# Tuning a minibinder against a DUF4411 family protein

The target, a DUF4411 family protein from Prevotellaceae, or possibly one domain of it: MEYYFDTSSLVALARYYHPFDKDGRLFDFVRSKFQNKEIIVLDAILNEAKFTSKGIALKAYPFIEEQKDLIIDTKELMPYSTKKFGNMVDKNFAVAALLNNGKVNYSIMKQVFLNSGDGKLILTMYNRLHDDKEAKICIVTEESKTGNDGKIFKKIPALCEFIGARCISLVDFLQTTSFYVEM

The starting binder, 72 residues long: MSAIVRAILAGEASEEEFDLYDDAKDVFDNFKDPQATLAFLILRYDYSDKQLDVIEQIIKYLDEEYKKNNGQ

Backbone model:
């Protein structure tokens, strides 16, 4: 199983678990999973981790930034069907009830979304599942499906439902991989 | 420069206002563009309308400082 961490899951790991990792067992576990390509970090996620919460995730887990050959490059990533994906973004990912109240127009919001960590994760899953419907891939996120209220774009769990992708929480990831952290 | 931004820079703002400044600063330093910064903050975080008003004032200040320092 390949686990794609979003920015929220990396920050949560660093903020809520890392401070209680006295023996470094969590650190070694995360490093091993990253080196074995079981934890996957996209370049867009790495970039966001650098400036999110003062870079707490990369301060806790510096090997993610140091081992750049393990980071997945999404700069030239294209959907297998640009028309289908573009329509899905406009019709299913965007919240029809959320109108631009003069803050930022939709075109700018869409472009920022598509280049964001979340946008690149969804695009990656979209392409991978088209290439192999049986791919053993999953997004790890701390985003809530019900956290979409007032948002112009739906959150990762809701987006995964539209493309048929699997996603789990950080707690579920730690339980599924049989990790135990003694406090 | 707005009163809220002046208070933040003087160390006289609330904890919430300092947190909004930190969020906006971190994102602005990445994008160096006010519309992209605001868009990303709206996508990532759950701000109230009042918080977004403060964020807009902060972004305006950050953009003005960026342009001044880069000869714009």
């Amino acid at each position: 199983m390949e686990y794609y961490f979003d920015t929220s899951s990396l920050v949560a790991l660093a903020r809520y678990y890392h401070p209680f990792d006295k023996d470094g067992r969590l650190f070694d576990f995360v490093r091993s999973k990253f080196q074995n390509k079981e934890i996957i970090v996209l370049d867009a996620i790495l970039n966001e981790a650098k400036f999110t919460s003062k870079g707490i995730a990369l301060k806790a887990y510096p090997f993610i930034e140091e081992q750049k050959d393990l980071i997945i490059d999404t700069k030239e990533l294209m959907p297998y069907s640009t028309k289908k994906f573009g329509n899905m973004v406009d019709k299913n990912f965007a919240v029809a009830a959320l109108l631009n109240n003069g803050k930022v127009n939709y075109s700018i919001m869409k472009q920022v979304f598509l280049n964001s960590g979340d946008g690149k994760l969804i695009l990656t899953m979209y392409n991978r599942l088209h290439d192999d419907k049986e791919a053993k891939i999953c997004i790890v996120t701390e985003e809530s499906k019900t956290g979409n209220d007032g948002k112009i774009f739906k959150k990762i769990p809701a987006l995964c439902e539209f493309i048929g992708a699997r996603c789990i929480s950080l707690v579920d990831f730690l339980q599924t991989t049989s990790f135990y952290v003694e406090m | 420069m707005s009163a809220i931004v002046r208070a933040i820079l003087a160390g006289e703002a609330s904890e919430e206002e300092f947190d909004l400044y930190d969020d906006a600063k971190d994102v602005f330093d990445n994008f160096k563009d006010p519309q992209a910064t605001l868009a990303f903050l709206i996508l990532r975080y759950d701000y109230s309308d009042k918080q977004l008003d403060v964020i807009e004032q902060i972004i305006k200040y950050l953009d003005e400082e960026y342009k001044k320092n880069n000869g714009q």

Binder helix 3 lies across a helical target surface formed by E48, F51, M109, V112 and F113. Helix 2 meets the target's N47, F51 and K54, while helix 4 meets the target loop bearing K103. The binder's loop after helix 3 runs beside target K151.

All structures and binding outcomes here are computed rather than measured. Each round mutates the best design so far and is judged against it.

## Helix 3 and its neighbors

The binder's F40 rests against target E48, F51 and V112. If you tried F40R, what outcome for binding would you anticipate?

A steep predicted decline. The binder can no longer be placed reliably on the target. A flexible, charged arginine is probably a poor substitute for a ring between F51 and V112, even with acidic E48 nearby. F40 stays.

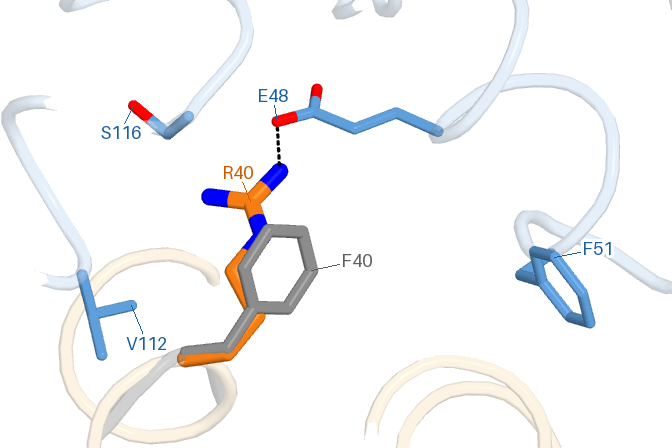
F40R beside target E48, F51, V112 and S116, with the old side chain gray, the new one orange and target residues blue. Here and below, any dashes link polar atoms that lie close in one sampled model; a bond that most other predictions lack is treated as absent in the text.

Binder N30 hydrogen-bonds to target N47 and touches F51. Does N30Y give better affinity than the best design so far?

No, predicted affinity is about equal. Tyrosine preserves both interactions and adds packing against N47, so there seems to be room for a ring but little reward. N30 is kept.

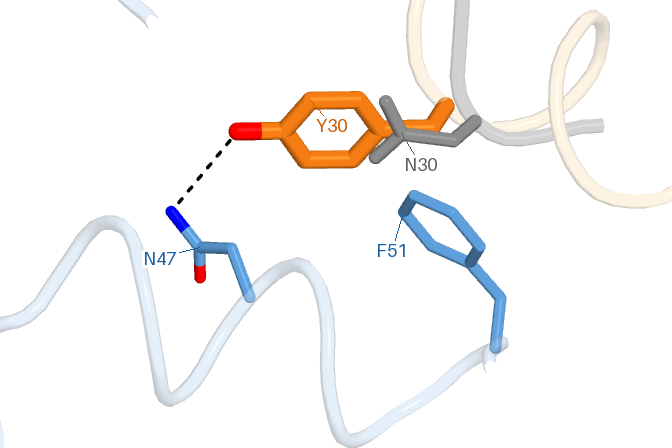
N30Y beside target N47 and F51.

Binder F40 contacts target E48, F51 and V112, while binder Y45 and D46 hold target K151 through a backbone hydrogen bond and a salt bridge, respectively. Good or bad for binding: F40M, Y45F and D46E together?

Bad, by prediction, and the set is dropped. M40 loses the E48 contact, F45 keeps the backbone bond, and E46 trades its bridge for a hydrogen bond to target N148. Binder R44 gains a bridge to target D118. Losing the ring or the K151 bridge may outweigh that gain, but the effects cannot be separated.

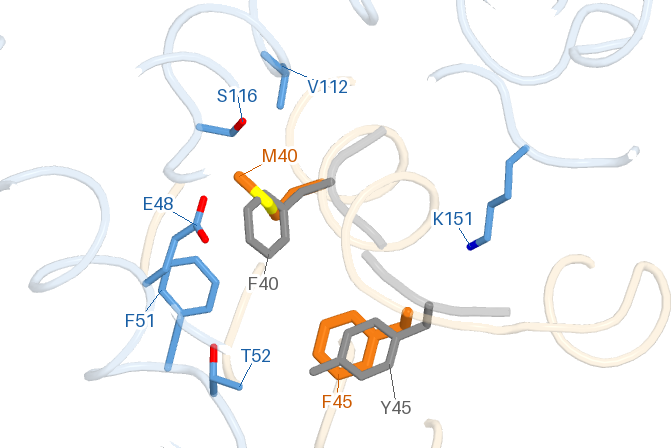
F40M and Y45F near target E48, F51, V112 and K151.

Binder L38 touches target K103 and V104, F40 sits against E48, F51 and V112, and L43 nestles among target M109, V112, F113 and F153. Where does a variant with L38H, F40V and L43D land relative to the best design so far?

Far below it in predicted binding, with no dependable bound arrangement. Burying aspartate's charge among hydrophobic residues is a likely cause, though the other mutations may contribute. None is kept.

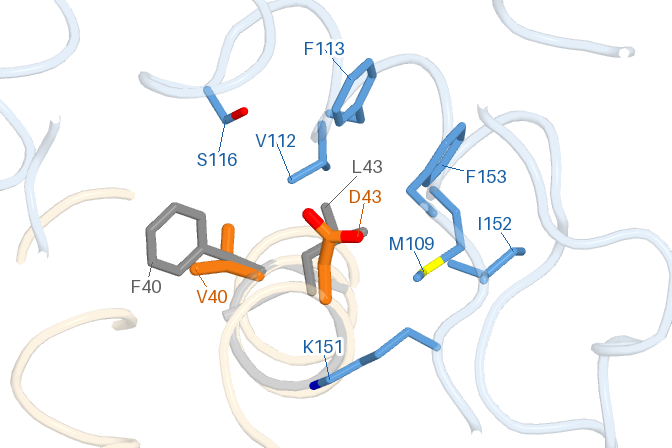
L43D and F40V laid onto the earlier design's pose, near target M109, V112, F113 and F153.

Binder D22 forms a salt bridge with target K54. Binder R44 touches target T7 and pairs with E48, which F40 also contacts along with F51 and V112. So, D22E, F40Y and R44K: good idea or bad idea?

Good idea: predicted affinity rises, and all three carry forward. Y40 keeps the ring's packing and adds a hydrogen bond to E48, K44 bridges to target D118 and E143, and E22 only grazes K54 in this model. Tyrosine may satisfy E48 while lysine serves the other acids, though this round isolates neither.

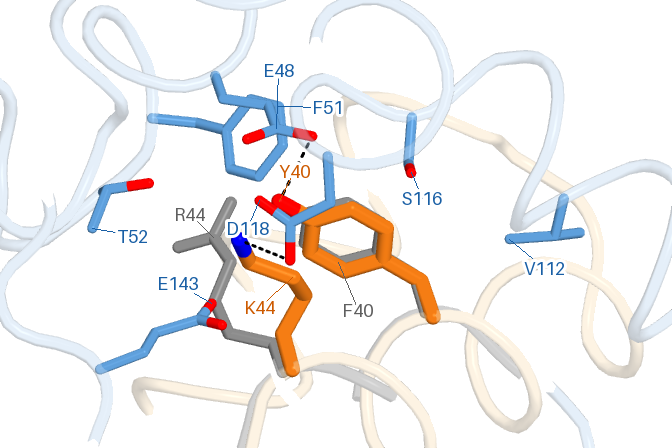
F40Y and R44K near target E48, F51, V112, D118 and E143.

Binder L43 occupies the pocket lined by target M109, V112, F113 and F153. What would you anticipate from L43F?

A decline in predicted binding, so leucine stays. The ring still meets F113 and F153 but exchanges M109 and V112 for the target's polar S116 and D118. It seems to fit the pocket's shape less well.

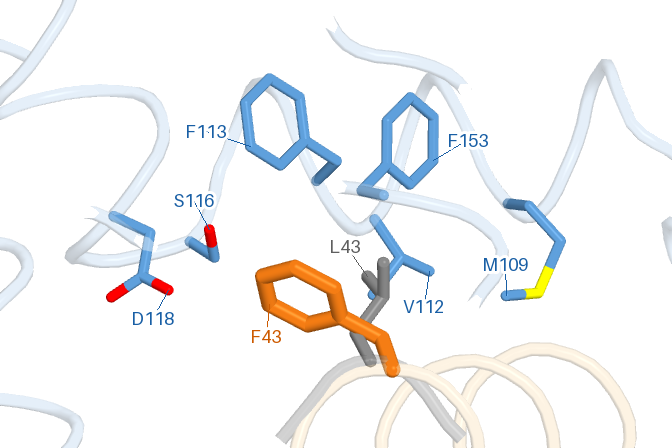
L43F among target M109, V112, F113, S116, D118 and F153.

## Around the rim and back to the center

Binder A36 only brushes target V112. Does A36E give better affinity than the best design so far?

Yes, predicted affinity is better, and E36 carries forward. Glutamate lies against V112 and hydrogen-bonds to target Q111. Its length probably lets it span a gap that alanine leaves open.

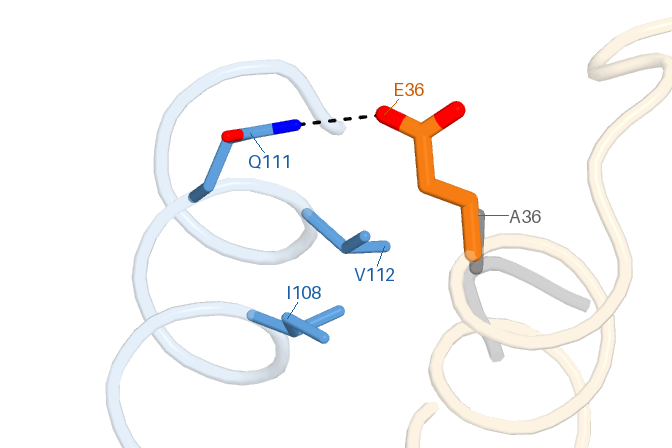
A36E beside target I108, Q111 and V112.

Binder D26 now makes only glancing contact with target F51 and K54. Good or bad for binding: D26F?

Bad, according to the prediction, so D26 remains. Phenylalanine engages those residues no more closely, and may simply leave a hydrophobic ring exposed to water.

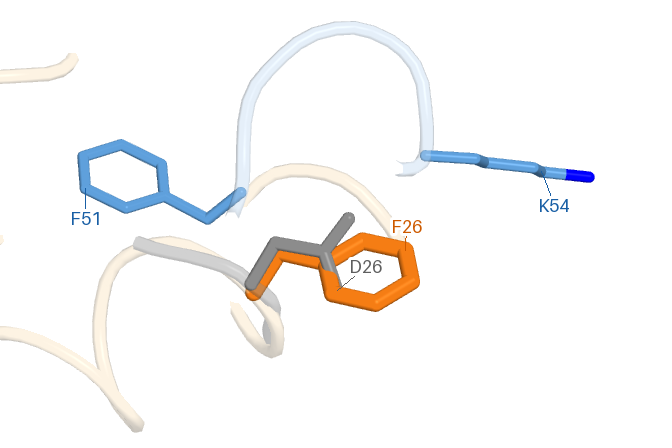
D26F beside target F51 and K54.

Binder V27 leans on target F51, D46 pairs with target K151, and L52 touches target K103. Where does a variant with V27I, D46E and L52I land?

Far below the best design so far in predicted binding, and it is discarded. Both isoleucines keep their partners, while E46 switches to target K155. Leaving K151 may matter, but the contacts do not explain so large a fall.

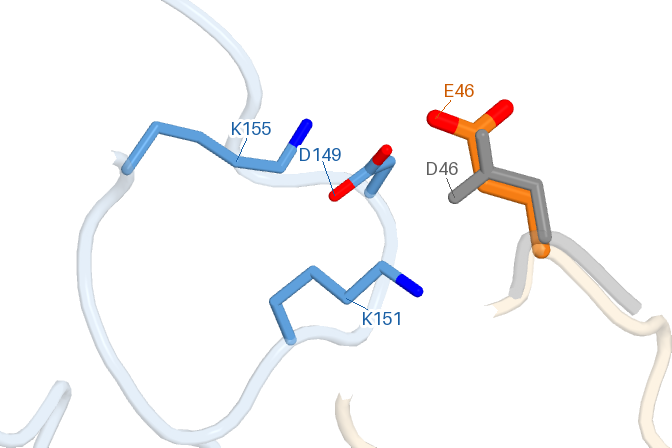
D46E near target D149, K151 and K155.

Binder N30 and Y40 hydrogen-bond to target N47 and E48, respectively, and binder E56 pairs with target K103. How about N30Q, Y40R and E56Q: good idea or bad idea?

Bad idea: predicted binding drops sharply, no convincing complex emerges, and nothing is kept. Arginine at position 40 is the main suspect, since it had a similar effect alone.

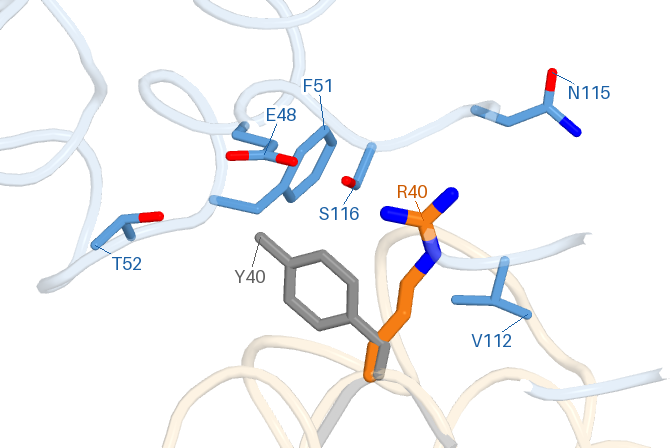
Y40R near target E48, F51 and V112.

## The target's K103 loop and the flanking contacts

Binder F31 has no lasting target contact, L38 rests on target V104, and Y45 makes a backbone hydrogen bond to target K151. If you tried F31M, L38Y and Y45F, what would you anticipate?

A large predicted decline, so the set is rejected. M31 stays off the target and F45 keeps the backbone bond. Y38 hydrogen-bonds to target N101 and lies against K103 and V104, but binder L52 and D53 lose K103, and N30 loses its bond to target N47. Tyrosine might displace helix 4, or M31 might disturb the binder's own packing.

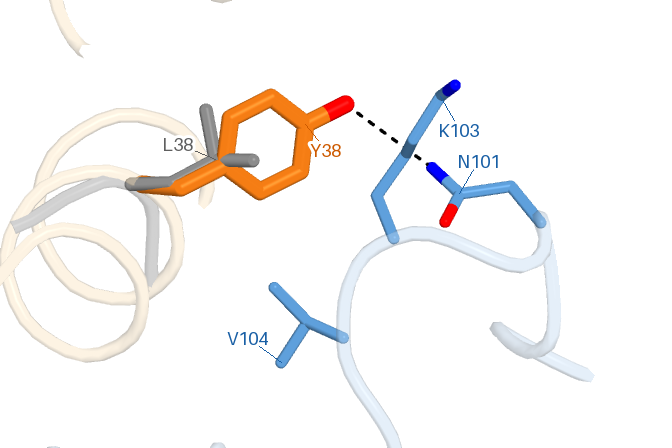
L38Y beside target N101, K103 and V104.

Binder D53 forms a salt bridge with target K103. Does D53E improve on the affinity of the best design so far?

No, computed affinity is about equal, and D53 stays. E53 makes no persistent target contact, so this bridge appears dispensable, perhaps because binder E56 also pairs with K103.

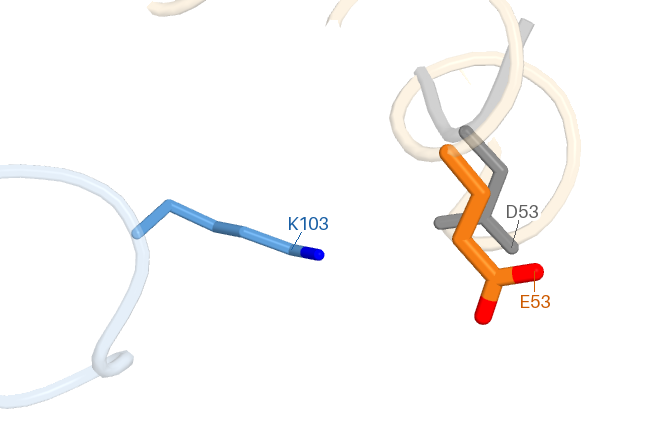
D53E beside target K103.

Binder D26 skims target F51 and K54, E36 engages target Q111 and V112, and L38 touches target V104. Good or bad for binding: D26L, E36V and L38F?

Bad, as modelled, and none is adopted. L26 hardly reaches F51, V36 gives up the Q111 bond and only grazes V112, and F38 retains V104. Binder L52 and E56 also lose their K103 interactions. Removing E36 plausibly accounts for some of the decline, given its earlier benefit.

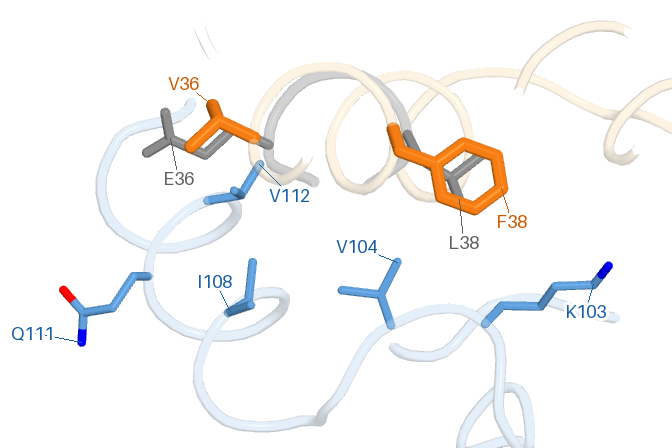
E36V and L38F near target K103, V104, Q111 and V112.

Binder D26 lies at the edge of target F51 and K54, Y40 bonds to target E48, and E56 bridges to target K103. Where does a variant with D26N, Y40F and E56P land?

Below the best design so far in predicted binding, so it is set aside. N26 scarcely meets F51, F40 keeps its packing without the hydrogen bond, and P56 leaves K103. Binder E22, E36 and I42 lose polar links to target K54, Q111 and K151, respectively, although L43 gains target F93 and D46 gains target K155. The missing hydroxyl and proline's tendency to break helices are both plausible causes.

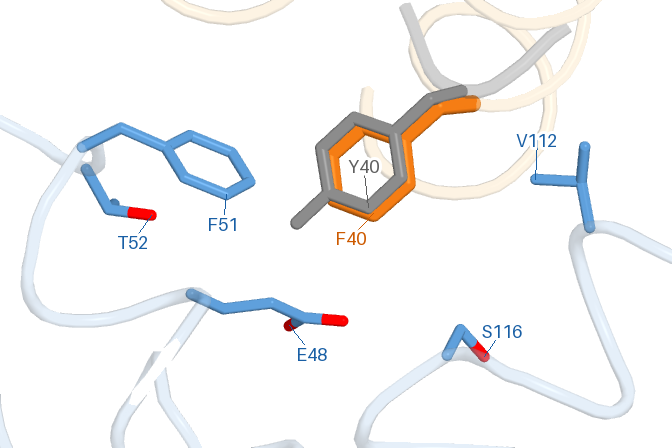
Y40F near target E48, F51 and V112.

## The pocket between target M109 and F153

Binder L43 still contacts target M109, V112, F113 and F153. Is L43A a good idea or a bad idea?

Bad idea: predicted binding falls steeply, and leucine is retained. Alanine loses those contacts and merely brushes target K155. Its methyl group is probably too small to fill the pocket.

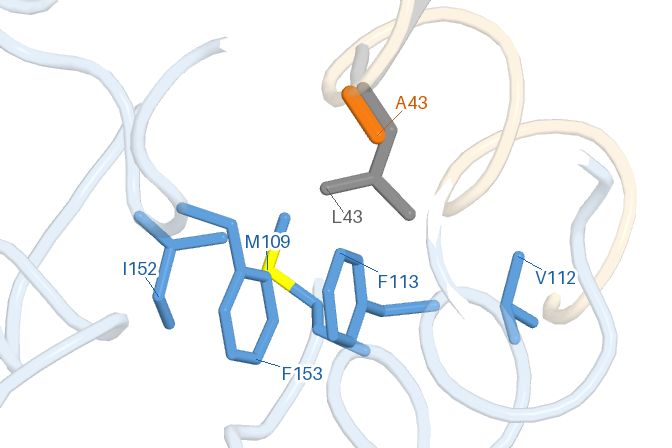
L43A among target M109, V112, F113, I152 and F153.

Asparagine is a polar residue close in size to the leucine in that same pocket. If you tried L43N in the binder, what would you anticipate?

A large decline in predicted binding, so L43 stays. N43 touches target F153 and hydrogen-bonds to its backbone, but loses M109, V112 and F113. The new bond apparently cannot repay the lost hydrophobic burial.

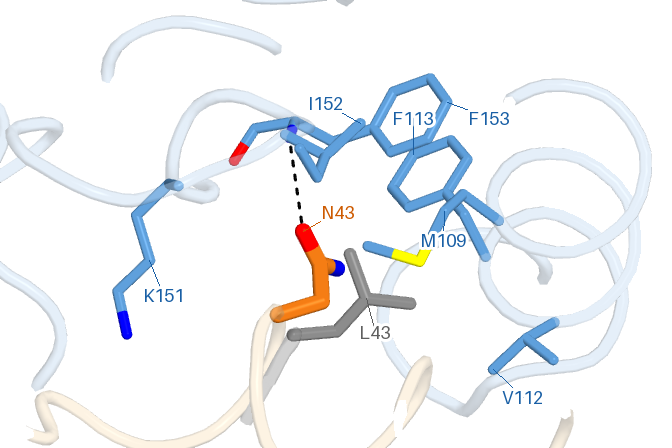
L43N among target M109, V112, F113 and F153.

## The whole interface

The best design overall carries D22E, A36E, F40Y and R44K. It is predicted to bind far better than the start, with a confidently modelled interface.

Its sequence: MSAIVRAILAGEASEEEFDLYEDAKDVFDNFKDPQETLAYLILKYDYSDKQLDVIEQIIKYLDEEYKKNNGQ

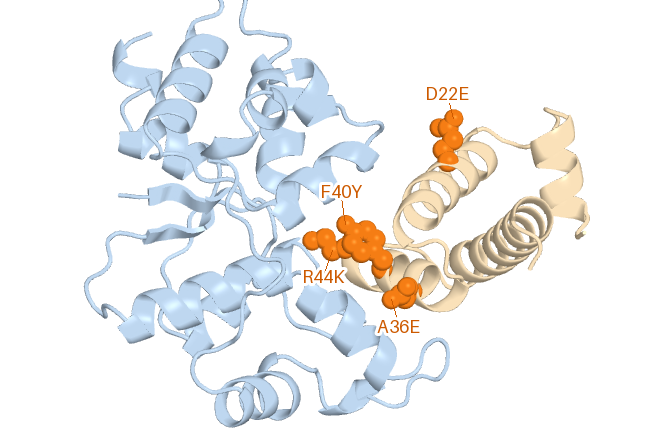
The final complex, with the target pale blue, the binder pale orange and the side chains that differ from the start as orange spheres.

The predictions favor a binder anchored by helix 3. Position 43 does best with leucine against target M109, V112, F113 and F153, while the larger, smaller and polar replacements tried all fare worse. Position 40 favors an aromatic ring against target F51 and V112, probably tyrosine for its bond to E48. Glutamate at 36 helps on its own, apparently by reaching target Q111 and V112. Lysine at 44, facing target D118 and E143, is supported only as part of a combination.

At the edges, the favored design keeps D46 by target K151, L38 on target V104, and L52 and E56 by target K103, though these were changed only in groups. Binder positions 30 and 53 tolerate tyrosine and glutamate, respectively, without gain. The predictions argue against phenylalanine at 26 and, most strongly, against arginine at 40 or a small or polar side chain at 43.